The target is FabZ, a 3-hydroxyacyl-[acyl-carrier-protein] dehydratase of bacterial fatty acid synthesis, here from an unclassified member of the Planctomycetota. The site lies mostly on its β-strands, where hydrophobic and charged side chains sit close together.

Target sequence: MTQSTRLEAPADRAAIEAAIPHREPFLLVDEVLEAQDERIVTRWTVPADADWFRGHYPGQPVTPGVLLCEHALQSGALLVSRALAGFDAGDGVPVVTKLEGARFRRMVLPGETVETEVKLVERLGPAWILRGVVRCGGKKAVDLSFVLSAAGAMGRVDR

Starting design, a helical minibinder of 94 residues: GEEDELLELLKDMKEFAKKVKKKLSKKKIKELAKGYKKNKEKEMEKVIKIILKVFEKSKDPKAQKFYKFLKKHRIKGFIDAFVDELLDLVEDDD

Folding the sequences together gives this model.
């Protein structure tokens, strides 16, 4: 049985927007390359003309590490959306409750492309414990662990 | 809670992986990782046994917490992450 709203790979921005509520200027994922129950691979090309490069840093533009983390979080939200679409399309968007152990290994420059793998470590009640690796040119740029919780699952107990 | 315990172990994963690296050669770690990635279901217990031996007699409370966690739980995603960290430590990182 196929769910019409369930994210499948390959996915473009239109399919991504159907799965999560993020929009420009804060949609930081271009496509989904692979999607399974416990693993997703995404791609994002950092816009060379993004406004934040004017301030980060003047004369030496480099992608802020926290935005690479946000890219990984959105990739994790896409993974979680597949589970939610399979059970309750009305559950809303997963929210980040914890971010842990981010390591920034290399700079990502304007116009560069990252490929990101997010894997499920474990589900604990309403929480998805996830680990992400952001790669640029095949080398790790960022790795992190984080927790996404399904707001709809929490809201359902709060009659 | 359980969520916080798993996150704490994930945070400390590099420290634990470094201790495993001290007990195994780079070649053995690469062979272990290669075998595991070929067949995760068959190789997971072998990986867990090797890790458990490193920490079995440790008196460090964090290491004993990790040991007890691995004895009790078979969390595939955690073992995946641990193997990736081990491989990272031997390939390009210093």
């Amino acid at each position: 049985m196929t769910q019409s709203t369930r994210l499948e790979a390959p996915a473009d921005r239109a399919a991504i927007e159907a799965a999560i509520p993020h929009r420009e200027p804060f949609l930081l994922v271009d496509e989904v390359l692979e999607a399974q129950d416990e693993r997703i691979v995404t791609r994002w090309t950092v816009p060379a003309d993004a406004d934040w490069f004017r301030g980060h840093y003047p004369g030496q533009p480099v992608t802020p590490g926290v935005l690479l983390c946000e890219h990984a979080l959105q990739s994790g939200a896409l993974l979680v959306s597949r589970a939610l679409a399979g059970f309750d399309a009305g559950d809303g968007v997963p929210v980040v409750t914890k971010l842990e152990g981010a390591r920034f290994r290399r700079m990502v420059l304007p116009g560069e492309t990252v490929e990101t793998e997010v894997k499920l470590v474990e589900r604990l009640g309403p929480a998805w414990i996830l680990r992400g690796v952001v790669r640029c040119g095949g080398k790790k740029a960022v790795d992190l662990s984080f927790v996404l919780s399904a707001a709809g699952a929490m809201g359902r107990v709060d009659r | 809670g359980e969520e916080d315990e798993l996150l704490e172990l994930l945070k400390d994963m590099k420290e634990f992986a470094k201790k495993v690296k001290k007990k195994l050669s780079k070649k053995k770690i690469k062979e272990l990782a290669k075998g595991y990635k070929k067949n995760k279901e068959k190789e997971m217990e072998k990986v867990i046994k090797i890790i458990l031996k490193v920490f079995e007699k440790s008196k460090d409370p964090k290491a004993q917490k990790f040991y007890k966690f691995l004895k009790k739980h078979r969390i595939k995603g955690f073992i995946d992450a641990f193997v990736d960290e081990l491989l990272d430590l031997v390939e390009d990182d210093d």

Every structure and outcome here is computed, so what is said about binding is prediction rather than measurement. Each round makes swaps in the binder and compares the result with the current lead, initially the starting design.

## Round 1: Positions 11 and 88

The binder's Lys11 rests against the target's Glu100, while its Asp88 forms salt bridges with the target's Arg105 and Lys140, close to Asp143. What does p.Lys11Arg + p.Asp88Lys do?

Prediction: The pair is strongly disfavored by the calculation, and no reliable binding pose emerges. A lysine facing positive target residues plausibly turns attraction into repulsion, though Arg11 may also contribute.

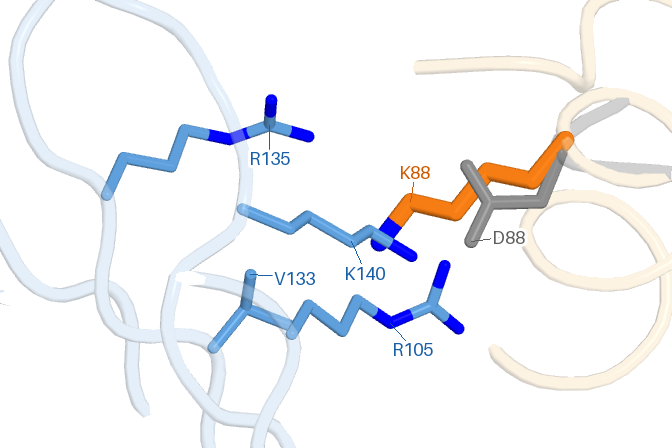
The swap p.Asp88Lys, laid onto the earlier design's pose near target Arg105, Arg135 and Lys140, with the old side chain gray, the new one orange and target residues blue. The close-ups each come from a single predicted structure, whose polar contacts are dashed; a bond that most other predictions lack is treated as absent in the text.

## Round 2: Positions 14 and 15

In the binder's first helix, Lys14 sits near the like charge of target Arg103, and Glu15 has no stable partner. How does p.Lys14Thr + p.Glu15Asp fare?

Prediction: It outperforms the starting design in silico and becomes the current lead. Thr14 lies against Arg103, and Asp15 forms a salt bridge with it. Trading repulsion for attraction probably helps, as may new contacts from the binder's Leu7, Leu10 and Met13 to the target's Glu100, Ser145 and Arg131, respectively.

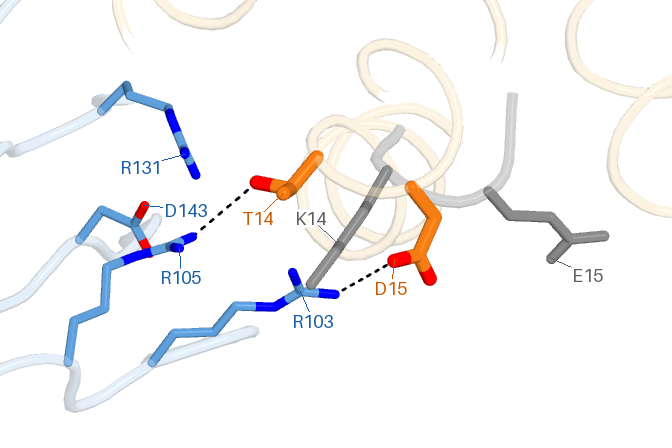
The swaps p.Lys14Thr + p.Glu15Asp, with target Arg103, Arg105 and Arg131.

## Round 3: Positions 2, 88 and 92

Binder Glu2 touches target Leu124, Asp88 now pairs with target Arg135 and Lys140, and Asp92 has no lasting contact. Does p.Glu2Trp + p.Asp88Gln + p.Asp92Val help?

Prediction: The variant is a poorer predicted binder. Trp2 adds contact with target Glu122, and Val92 finds no partner. Gln88 hydrogen-bonds to Arg135 but cannot form salt bridges, and binder Glu3 loses its bridge to target Lys98. The lost charge pairs may explain the decline.

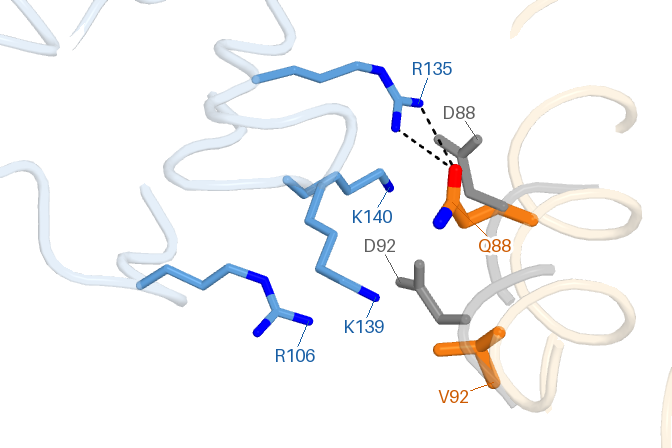
The swaps p.Asp88Gln + p.Asp92Val, with target Arg135, Lys139 and Lys140.

## Round 4: Positions 15, 59 and 75

Binder Asp15 pairs with target Arg103. In the binder's loops, Lys59 has no steady target contact, while Ile75 nestles against target Val121 and Glu122. What follows from p.Asp15Lys + p.Lys59Gly + p.Ile75Pro?

Prediction: The combination is predicted to be harmful. Lys15 loses the salt bridge, Gly59 remains uninvolved, and Pro75 only grazes Glu122. Either the missing charge pair or the lost hydrophobic cover on Val121 could be responsible.

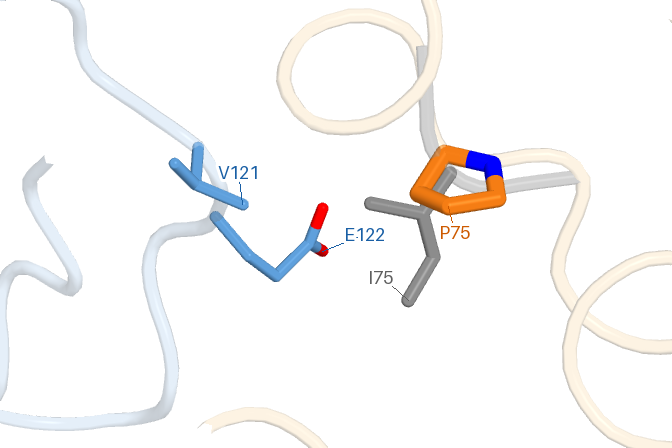
The swap p.Ile75Pro, with target Val121 and Glu122.

## Round 5: Positions 2, 78 and 85

Binder Glu2 meets target Leu124, and Phe78 brushes target Val121. Binder Glu85 bridges to target Arg105, Arg131 and Lys140, near Asp143. Where does p.Glu2Leu + p.Phe78Arg + p.Glu85Leu take the design?

Prediction: It underperforms badly in silico, with no trustworthy pose. Leucine cannot replace an acid's salt bridges, and arginine at a hydrophobic position may disturb the binder's own packing, but the causes cannot be separated.

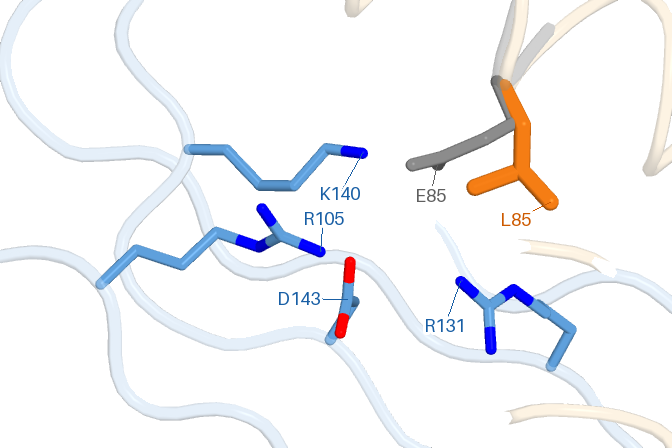
The swap p.Glu85Leu, laid onto the earlier design's pose near target Arg105, Arg131 and Lys140.

## Round 6: Positions 6 and 77

Binder Leu6 fits against target Val121, Glu122 and Ile129, and Gly77 skims target Leu120 and Val121. What comes of the larger side chains in p.Leu6Trp + p.Gly77Leu?

Prediction: They are predicted to be highly deleterious, and the binder has no dependable placement. Both positions already lie close to the target, so extra bulk may hold the helices off the strands.

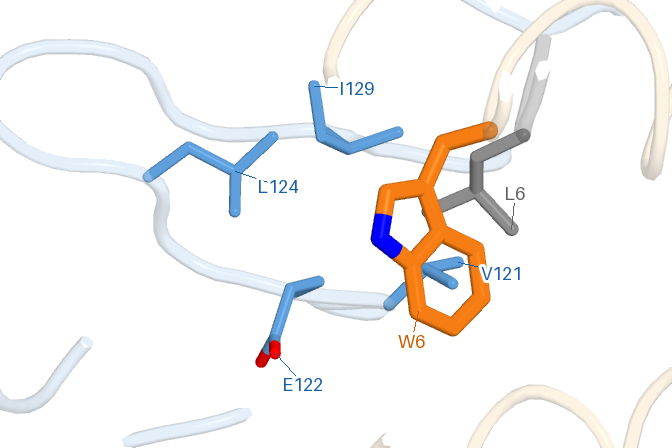
The swap p.Leu6Trp, with target Val121, Glu122 and Ile129.

## Round 7: Positions 7, 80 and 81

Binder Leu7 touches target Lys98, Glu100 and Val147. Binder Asp80 pairs with target Lys119, and Ala81 just reaches target Arg131. How does p.Leu7Tyr + p.Asp80Glu + p.Ala81Glu compare?

Prediction: This is a much poorer predicted binder. Yet Tyr7 adds contact with target Ser145 and Phe146 and hydrogen-bonds to the backbone of Glu100 and Ser145, while both new glutamates pair with Lys119. Binder Glu3 loses its hold on Lys98 and Val147, but the contacts hardly explain so large a drop.

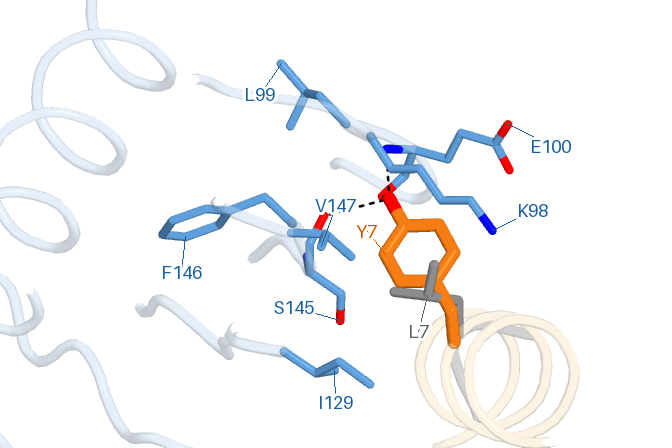
The swap p.Leu7Tyr, with target Lys98, Glu100, Ser145 and Val147.

## Round 8: Positions 4, 78 and 81

Binder Asp4 forms a salt bridge with target Lys98, while Phe78 and Ala81 lightly touch target Val121 and Arg131, respectively. What is the effect of p.Asp4Glu + p.Phe78Leu + p.Ala81Val?

Prediction: The set is favored by the calculation and becomes the current lead. Glu4 keeps the bridge, Leu78 keeps the light touch, and Val81 settles against Arg131. Binder Leu10 gains a backbone hydrogen bond to Arg131, although Met13 and Thr14 lose target contacts. Valine may fill a small gap, but no swap is tested alone.

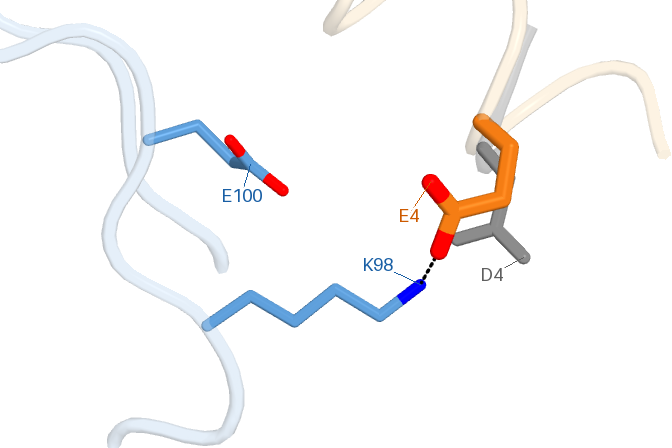
The swap p.Asp4Glu, with target Lys98 and Glu100.

## Round 9: Positions 7 and 88

Binder Leu7 now lies on target Glu100 and Val147, and Asp88 still bridges to target Arg135 and Lys140. What happens with p.Leu7Tyr + p.Asp88Leu?

Prediction: The calculation disfavors it heavily. Tyr7 makes the same contacts as in round 7, while Leu88 leans on target Arg105 and Lys140 without any salt bridge. Binder Leu10 loses contact with target Ser145. Both tyrosine variants fare poorly, as do all three lacking Asp88, so either swap could be costly.

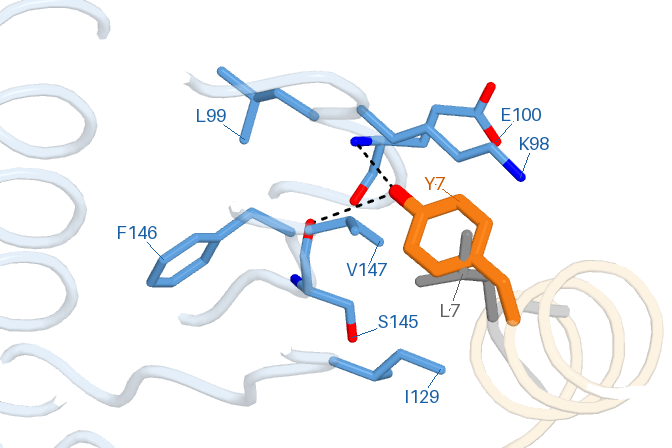
The swap p.Leu7Tyr, with target Glu100, Ser145, Phe146 and Val147.

## Round 10: Positions 6, 7 and 15

Binder Leu6 covers target Val121 and Ile129, Leu7 touches target Glu100 and Val147, and Asp15 pairs with target Arg103. What should we expect from p.Leu6Tyr + p.Leu7Lys + p.Asp15Glu?

Prediction: The change is predicted to be very harmful, leaving no credible pose. Glu15 merely restores the starting residue, so suspicion falls on the loss of the leucines. Their compact, nonpolar shape may suit this patch better than a ring or a charge.

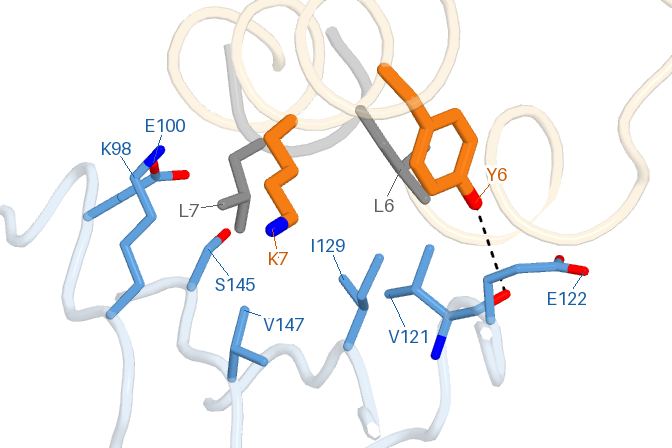
The swaps p.Leu6Tyr + p.Leu7Lys, with target Glu100, Val121, Ile129 and Val147.

## Round 11: Positions 2, 3 and 36

Binder Glu2 touches target Leu124, Glu3 lies on target Ile129 and pairs with Lys98, and Tyr36 has no stable target partner. How does p.Glu2Lys + p.Glu3Met + p.Tyr36Phe perform?

Prediction: The swaps are predicted to be beneficial, and this becomes the current lead. Lys2 still touches Leu124, and Phe36 stays uninvolved. Met3 gives up the salt bridge and spreads across target Leu124, Ile129 and Val147, a hydrophobic match that plausibly drives the gain. Binder Asp80 also regains its bridge to target Lys119, while Leu10 loses its hydrogen bond to target Arg131.

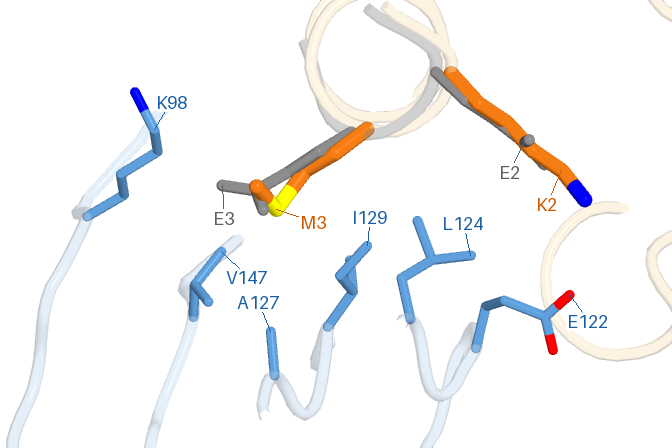
The swaps p.Glu2Lys + p.Glu3Met, with target Lys98, Leu124, Ile129 and Val147.

## Round 12: Positions 30 and 44

Neither Lys30, in the binder's second helix, nor Met44, in its third, steadily contacts the target. Does p.Lys30Glu + p.Met44Pro matter?

Prediction: The variant underperforms in silico. Neither new residue engages the target, so the effect is probably indirect: proline lacks the backbone NH that a helix uses for hydrogen bonding.

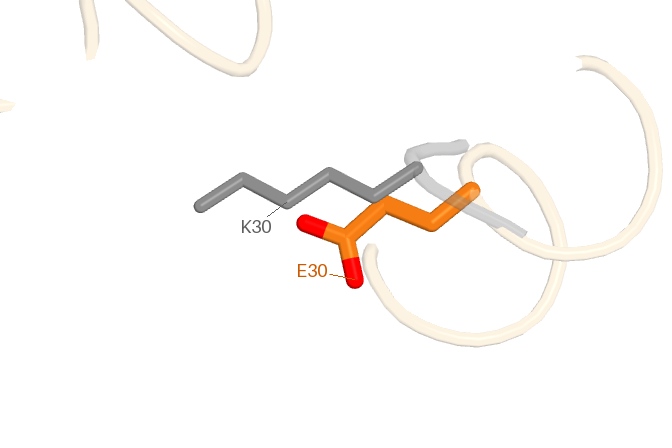
The swap p.Lys30Glu, with no target residue close enough to draw.

## Round 13: Positions 54, 56 and 79

The binder's Val54, Glu56 and Ile79 all sit in helices without lasting target contacts. What does p.Val54Met + p.Glu56Lys + p.Ile79Ala bring?

Prediction: A poorer predicted binder results. The replacements gain no target partners, so the interface offers no explanation. Resized hydrophobic side chains might unsettle the binder's core.

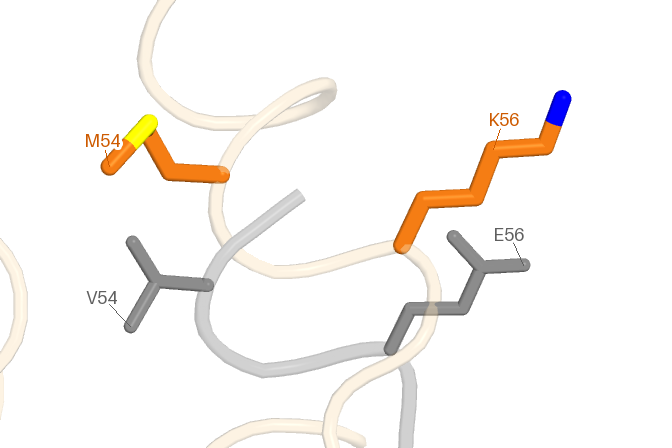
The swaps p.Val54Met + p.Glu56Lys, with no target residue near enough to show.

## Round 14: Positions 35 and 55

Gly35 and Phe55, in the binder's second and third helices, also lack steady target contacts. How is p.Gly35Ala + p.Phe55Leu judged?

Prediction: It is disfavored by the calculation. Neither replacement engages the target, and binder Lys40 even moves away from the like charge of target Lys119. The contacts leave this result unexplained.

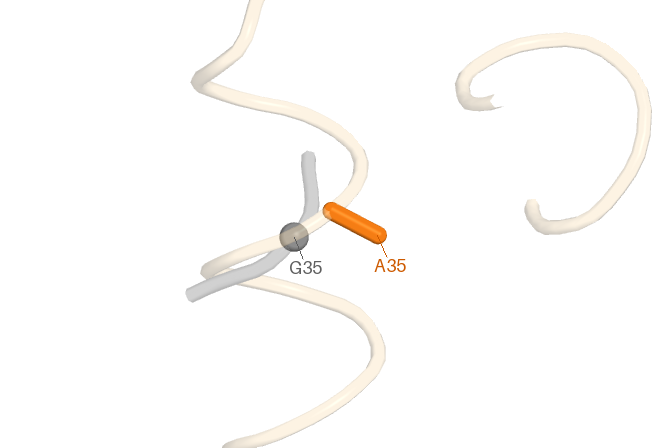
The swap p.Gly35Ala, with no target residue within drawing range.

## Round 15: Positions 44 and 90

Binder Met44 has no stable target partner, nor does Val90 in the fifth helix. What about p.Met44Pro + p.Val90Ala?

Prediction: The pair is predicted to be deleterious, again without new target contacts. Pro44 is shared with round 12, which strengthens the case for a disrupted helix without proving it.

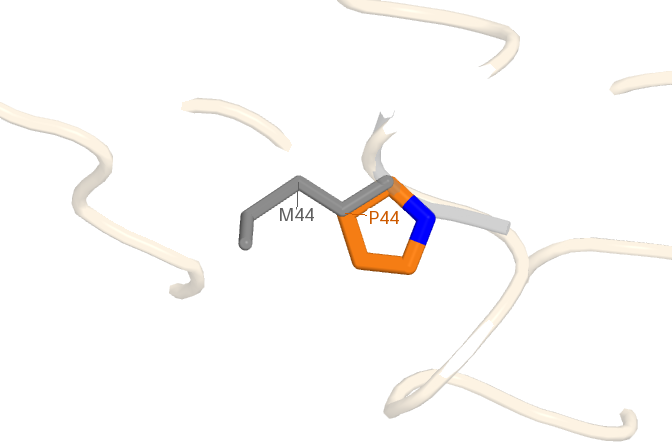
The swap p.Met44Pro, with no target residue close enough to appear.

## Round 16: Positions 2, 11 and 84

Binder Lys2 touches target Leu124, and Lys11 now touches target Gly101. Binder Asp84 pairs with target Lys119, near Glu117. What results from p.Lys2Ala + p.Lys11Glu + p.Asp84Trp?

Prediction: The current lead outperforms this variant in silico. Ala2 hardly reaches Leu124, and Glu11 gains a backbone hydrogen bond to target Arg103 but sits near the like-charged Glu100. Trp84 covers target Glu117, Lys119, Arg131 and Val133 without the salt bridge, and binder Ile75 slips off target Val121. The added contact apparently fails to repay these costs.

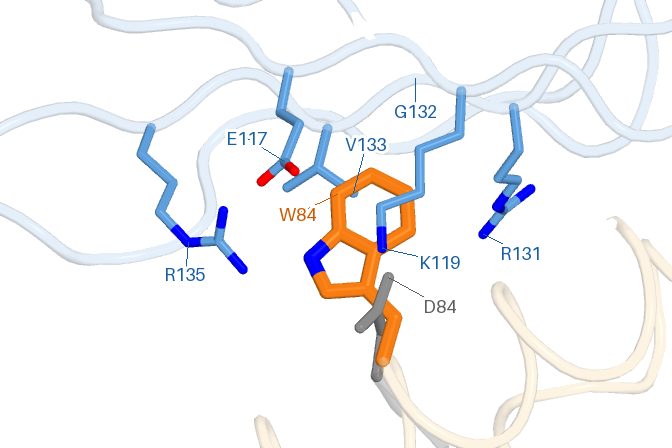
The swap p.Asp84Trp, with target Glu117, Lys119, Arg131 and Val133.

## What the target asks of a binder

The best design comes from round 11 and also carries the swaps of rounds 2 and 8. It is a far better predicted binder than the start, with a confidently modelled interface.

Final sequence: GKMEELLELLKDMTDFAKKVKKKLSKKKIKELAKGFKKNKEKEMEKVIKIILKVFEKSKDPKAQKFYKFLKKHRIKGLIDVFVDELLDLVEDDD

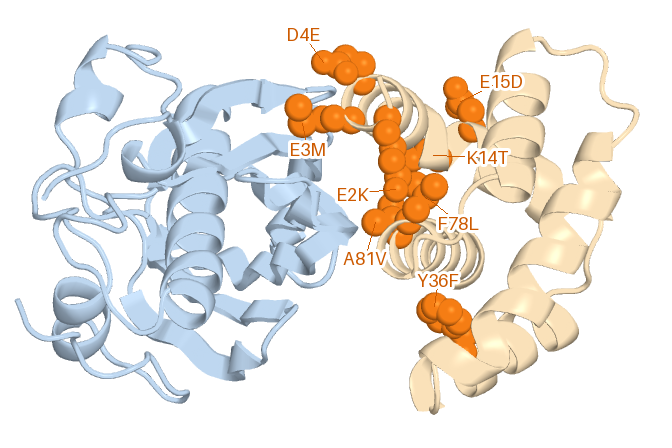
The final complex, with the target pale blue, the binder pale orange and side chains that differ from the start as orange spheres.

The predictions favor nonpolar, nonaromatic side chains over the target's Val121, Leu124, Ile129 and Val147, supplied by the binder's Met3, Leu6, Leu7, Leu10 and Ile75. Binder Val81 adds a compact contact with target Arg131.

They also favor acids along the binder's fifth helix: Asp80 and Asp84 for target Lys119, Glu85 for Arg131 and Lys140, and Asp88 for Arg135 and Lys140. Beside target Arg103 they lean toward a neutral or acidic neighbor, although binder Asp15's salt bridge does not persist in the final model.

Since swaps always come in groups, the warnings are inferences. The predictions argue against aromatic rings at binder positions 6 and 7, bulk at 77, removing the acids at 84, 85 or 88, and proline at 44 or 75. Additional contacts alone do not make a better predicted binder, and residues away from the target still need to support the fold.